Biochemist: This site on a bacterial enoyl-CoA hydratase mixes greasy side chains, charges and exposed backbone. How can a nanobody cover the first while satisfying the rest?

The target is: MLSDKLSIKPGDTFALERTFTEADVKTFTEISGDRGEHHLQHDAKGRLMLQGLLTATLATQFGGSIDYLATEMTFRFHRPTFAGDTIRCDGVCESARDEPGRRWYTFRFTMKNQVGKEVLTGTVNGMVLT

The starting nanobody, numbered sequentially like the target, is: QVKLEESGGGLVQAGRSLRLSCAASEHLSNLYEMGWFRQAPGKERESVAVILWDVNLISYADSVKGRFTISRDNAKKTLYLQMNSLKPEDTAVYYCAATKYRKRGFDSWGQGTQVTVSS

Structural biologist: All the structures and binding effects here are predictions, and none is a measurement.

Biochemist: The first trial combines V55M and L57Y in CDR2. V55 pairs backbones with target A15 and touches F62 and S65, while L57 rests against target L6, I8, F14 and F62. Is binding predicted to strengthen or weaken?

Structural biologist: It is predicted to weaken, with no reliable pose. The larger side chains may crowd this hydrophobic patch.

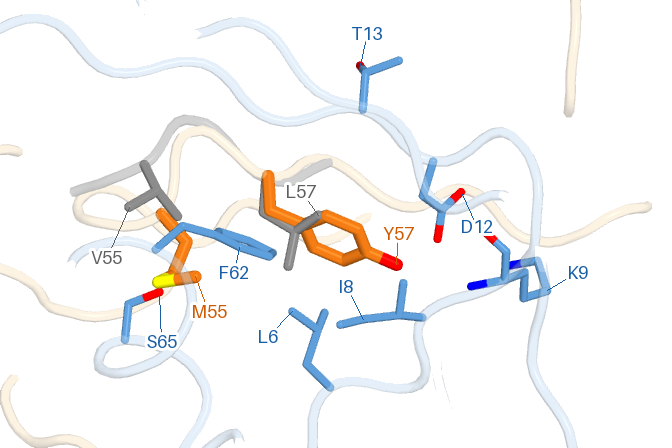
V55M and L57Y are overlaid on the earlier pose, with old side chains gray, new ones orange and target residues, including I8 and F62, blue. Only one of the repeated predictions is pictured each time, with dashes for its possible hydrogen bonds; the discussion ignores those that don't recur across predictions.

Biochemist: Y32 in CDR1 hydrogen-bonds to the target's S65 backbone. R102 in CDR3 bonds to the target's G64 backbone and forms a salt bridge with D67. Would Y32D with R102K help or hurt?

Structural biologist: Hurt, by prediction. The pose is uncertain, but aspartate may be too short to replace tyrosine's bond.

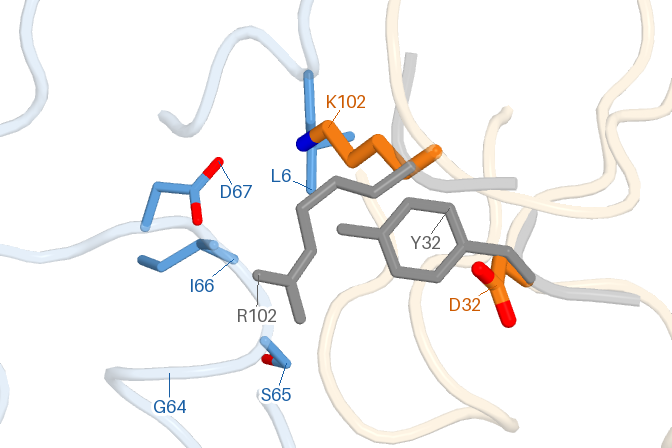
Y32D and R102K are overlaid on the earlier pose near target G64, S65 and D67.

Biochemist: In CDR2, D54 grazes target L16 and N56 lies against target A15. Is the effect of D54H with N56I positive, negative or null?

Structural biologist: Negative for predicted affinity, with no dependable structure to explain why.

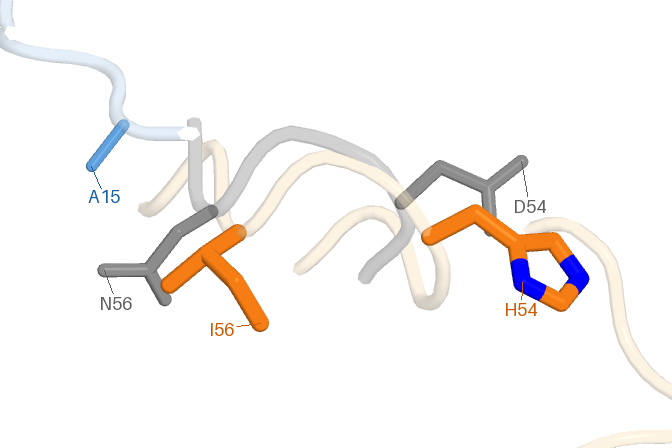
D54H and N56I are shown beside target A15.

Biochemist: V55 sits against target F62 and S65, and R104 in CDR3 pairs backbones with target K5. What happens to affinity with V55I and R104G?

Structural biologist: Computed affinity falls, and the placement is unclear. Glycine might loosen the loop, or isoleucine might fit poorly.

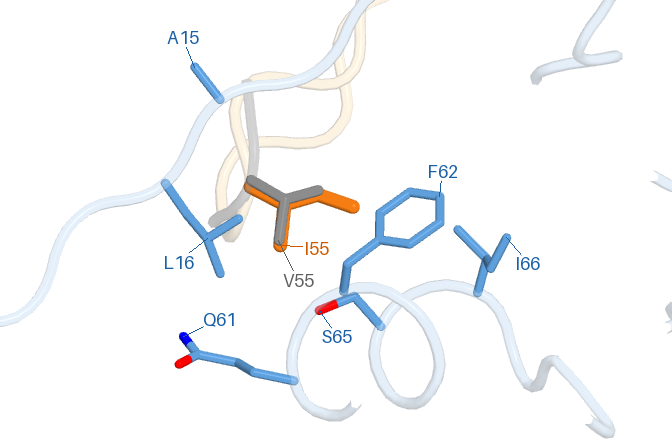
V55I is shown near target A15, F62 and S65.

Biochemist: E33 in CDR1 brushes target L6, and L52 in CDR2 contacts target S65. How does E33A with L52I compare with the baseline?

Structural biologist: It is predicted to bind more tightly and becomes the baseline. A33 has no steady contact, while I52 meets target L6, which binder L57 releases. Framework F37 and W109 gain contact with target D4. Removing a charge near leucine may help, as may isoleucine's shape, but the two are not separated.

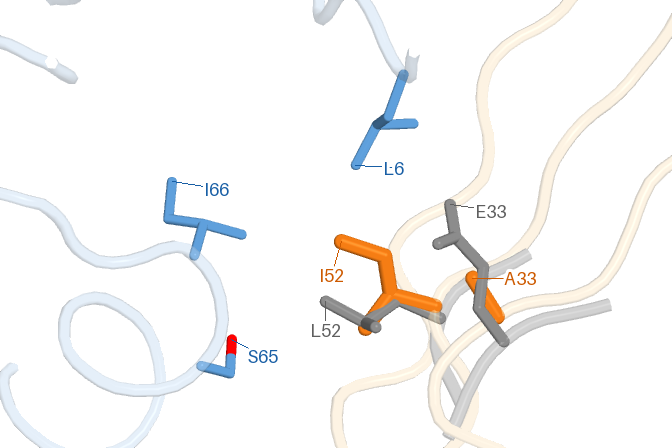
E33A and L52I are shown near target L6 and S65.

Biochemist: Y32 bonds to target S65, and L57 still touches target I8, F14 and F62. Would Y32I with L57Y disrupt binding?

Structural biologist: Yes, predicted binding is badly disrupted, leaving no trustworthy pose. Isoleucine cannot make the side-chain hydrogen bond, and tyrosine may again be too large at 57.

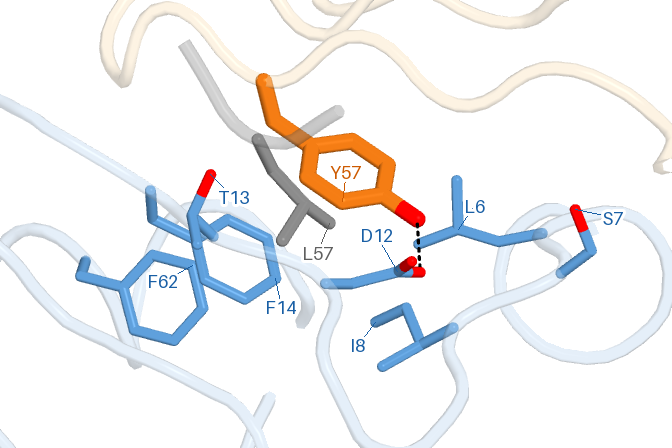
L57Y is shown among target I8, F14 and F62.

Biochemist: S59 in CDR2 hydrogen-bonds to target K9 and D12. Does S59N strengthen or weaken binding?

Structural biologist: It is predicted to weaken it. N59 keeps the D12 bond but loses K9, which gains a salt bridge with binder D62. Serine's compact hydroxyl may simply fit better.

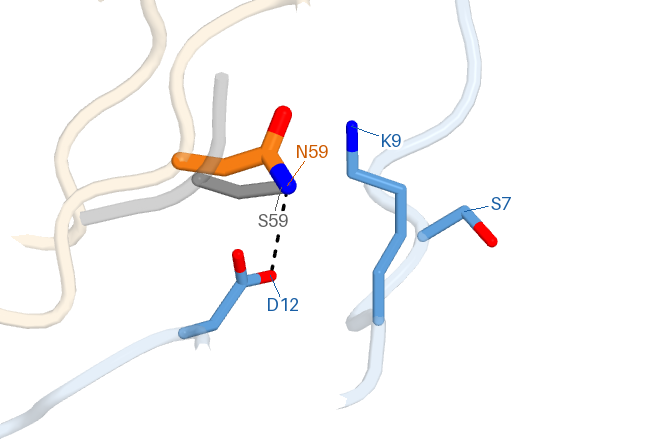
S59N is shown beside target K9 and D12.

Biochemist: Would L57H with S59R help or hurt, given leucine's hydrophobic contacts and serine's bonds to target K9 and D12?

Structural biologist: Hurt greatly, in the prediction, and no clear pose emerges. Histidine probably suits the greasy patch poorly, while arginine would bring bulk and positive charge beside K9.

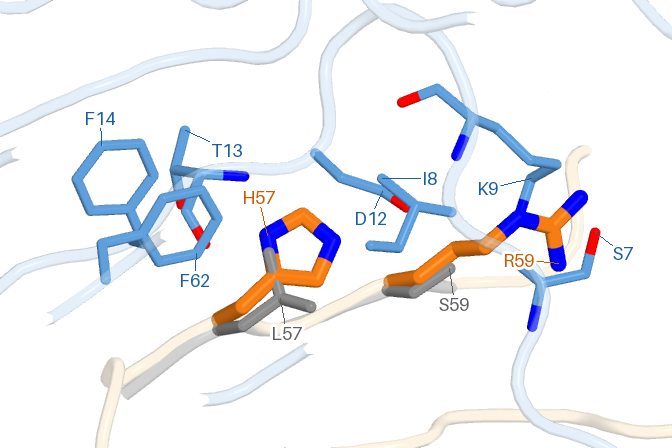
L57H and S59R are overlaid on the earlier pose near target K9, D12 and F14.

Biochemist: D54P and N56L replace the residues beside target L16 and A15. Is their effect positive, negative or null?

Structural biologist: Negative for modelled affinity. Both keep similar contacts, though framework R45 leaves target L2. The local contacts don't explain the decline.

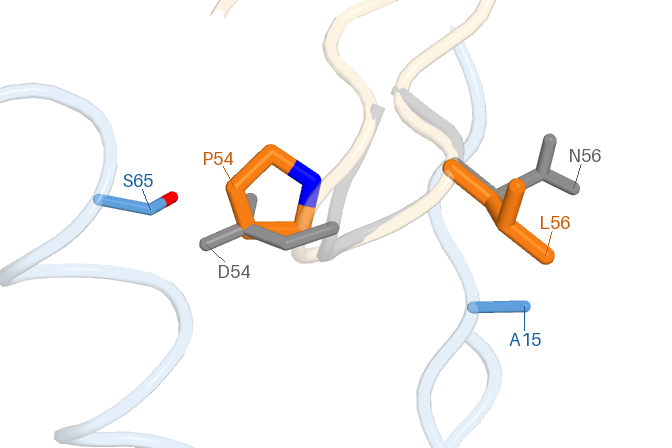
D54P and N56L are shown near target A15 and S65.

Biochemist: D54 only skims target L16, while F106 in CDR3 pairs backbones with target D4. What happens with D54W and F106L?

Structural biologist: Predicted affinity falls. Without a settled pose, I can't assign that to either substitution.

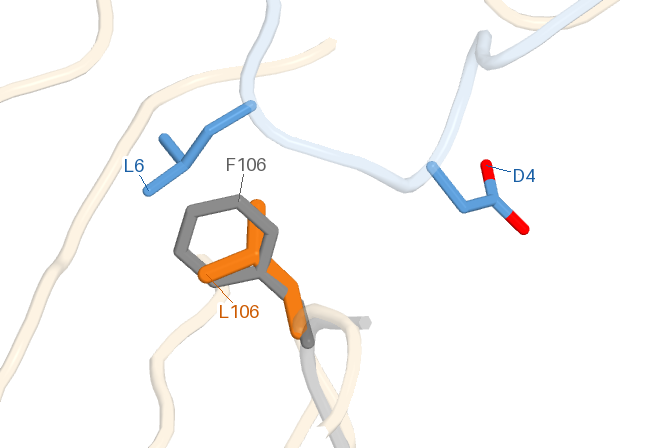
F106L is shown near target D4 and L6.

Biochemist: S59 bonds to target K9 and D12, and R102 to target G64 and D67. How does S59R with R102Y compare with the baseline?

Structural biologist: It is expected to bind far more weakly. The geometry is unresolved, but tyrosine cannot keep the salt bridge, and arginine may again be unwelcome at 59.

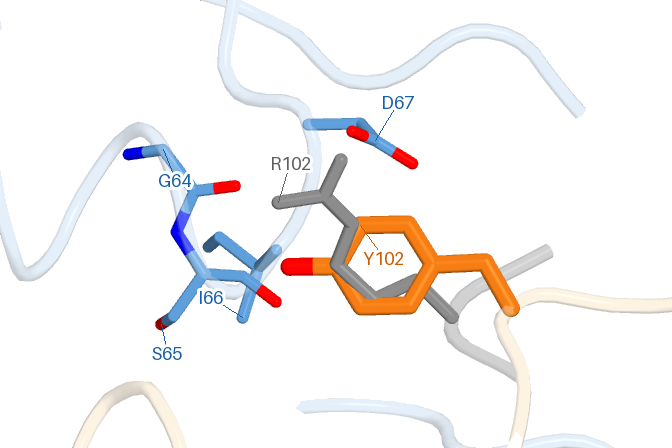
R102Y is overlaid on the earlier pose near target G64 and D67.

Biochemist: Would S59G with R102G, at those same two polar contacts, disrupt binding?

Structural biologist: Yes, severely, according to the prediction, which finds no convincing arrangement. Glycines offer no side-chain bonds and may also make both loops floppier.

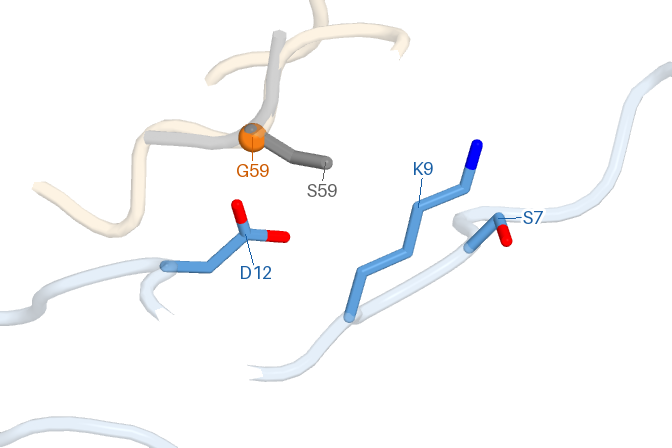
S59G is shown near target S7, K9 and D12.

Biochemist: G105 in CDR3 lightly touches target D4 and K5. Does G105E strengthen or weaken binding?

Structural biologist: It is predicted to strengthen it, and joins the baseline. E105 lies against target K5 and forms a salt bridge with it, the likely source of the gain. Binder R104 also gains bonds to the target's L6 backbone, while binder F106 loses its bond to D4.

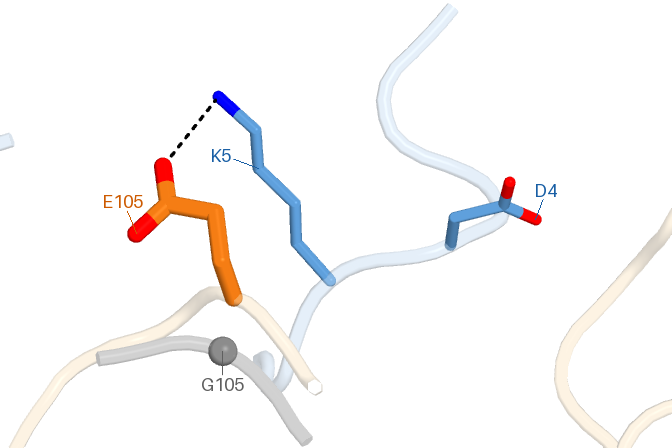
G105E is shown beside target D4 and K5.

Biochemist: I58 in CDR2 pairs backbones with target T13. R102 now bonds to the target's G64 and S65 backbones, touches I66 and pairs with D67. Would I58T with R102K help or hurt?

Structural biologist: Help, by prediction, so both carry forward. T58 keeps the backbone pairing. K102 retains the G64 bond and D67 salt bridge, giving up the S65 bond and I66 contact. Threonine suits strands and lysine preserves the charge, but the contacts don't explain the gain.

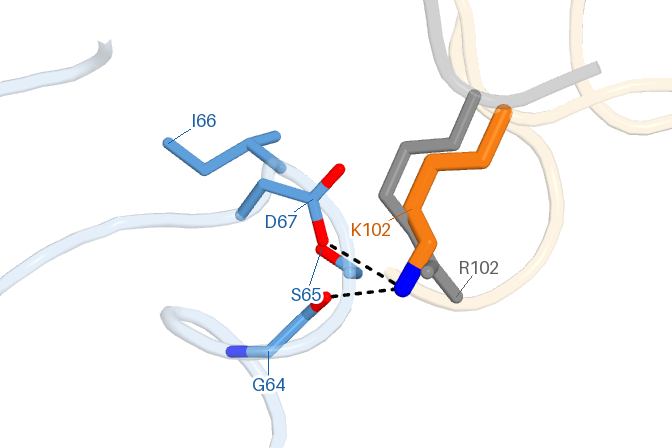
R102K is shown near target G64, S65 and D67.

Biochemist: S59 now bonds to target D12, and K103 in CDR3 scarcely reaches target L6. Is S59G with K103N positive, negative or null?

Structural biologist: Negative for computed affinity. N103 stays peripheral, and G59 loses the D12 bond, a plausible cause. The baseline's salt bridge from binder D62 to target K9 also disappears.

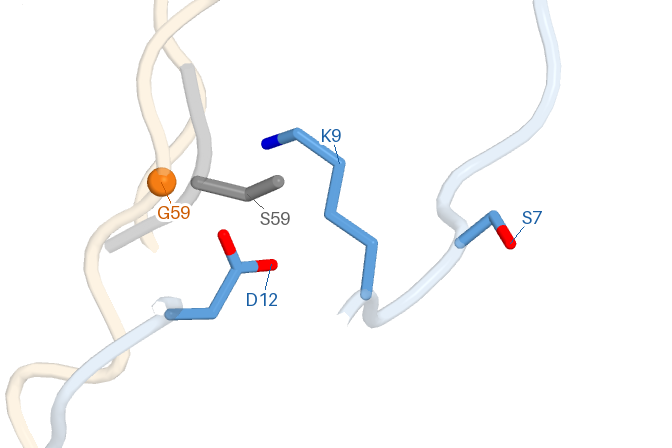
S59G is shown beside target K9 and D12.

Biochemist: Y32 bonds to the target's S65 backbone, and S59 to its D12. What happens with Y32F and S59R?

Structural biologist: Predicted affinity falls sharply, with no credible pose. Both hydroxyls are gone, though arginine's bulk could also be responsible.

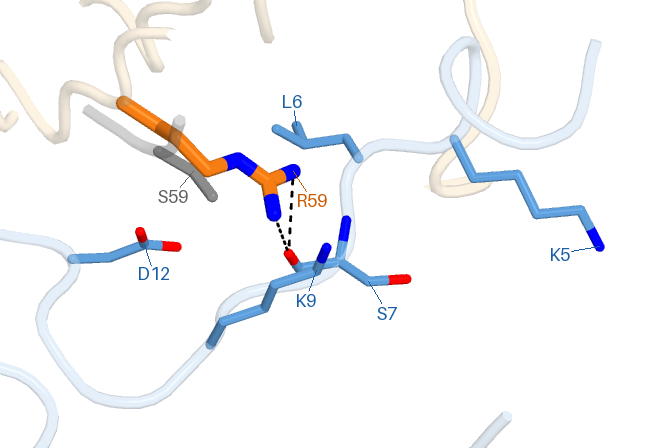
S59R is shown near target S7, K9 and D12.

Biochemist: Which design comes out best?

Structural biologist: The one carrying E33A, L52I, I58T, R102K and G105E. Its predicted binding is far better than the starting design's, with moderate confidence in the interface.

Its sequence is: QVKLEESGGGLVQAGRSLRLSCAASEHLSNLYAMGWFRQAPGKERESVAVIIWDVNLTSYADSVKGRFTISRDNAKKTLYLQMNSLKPEDTAVYYCAATKYKKREFDSWGQGTQVTVSS

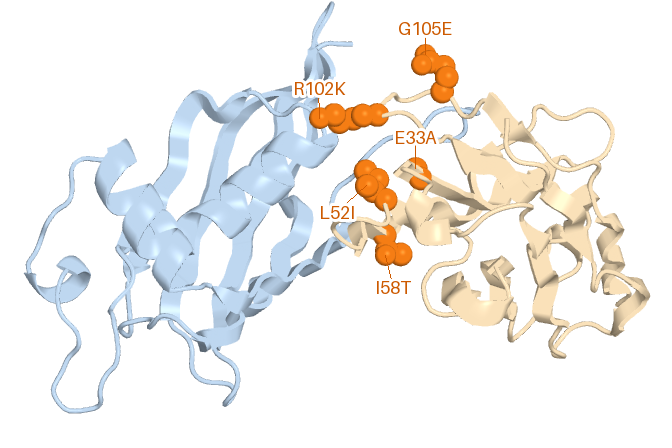
The whole complex shows the target in pale blue and the binder in pale orange, with substituted side chains as orange spheres.

Biochemist: So what does this target want from a binder?

Structural biologist: The predictions favor a CDR2 that pairs backbones with target A15 and T13 through positions 55 and 58. Around that, they favor modest aliphatic side chains: V50 and I52 against target L6, V55 against F62, and L57 against I8, F14 and F62. Alanine at 33 accompanies that arrangement.

Polar partners complete the interface. Binder 59 favors serine for target D12, and tyrosine at 32 reaches the target's S65 backbone. A positive side chain at 102 meets target D67, and glutamate at 105 meets target K5. Framework R45 and D62 add salt bridges to target D4 and K9.

The predictions discourage rings at 57, losing the charge at 102, and replacing Y32 or S59, especially with arginine at 59. Most of those warnings rest on paired substitutions, since only S59N and G105E are tested alone.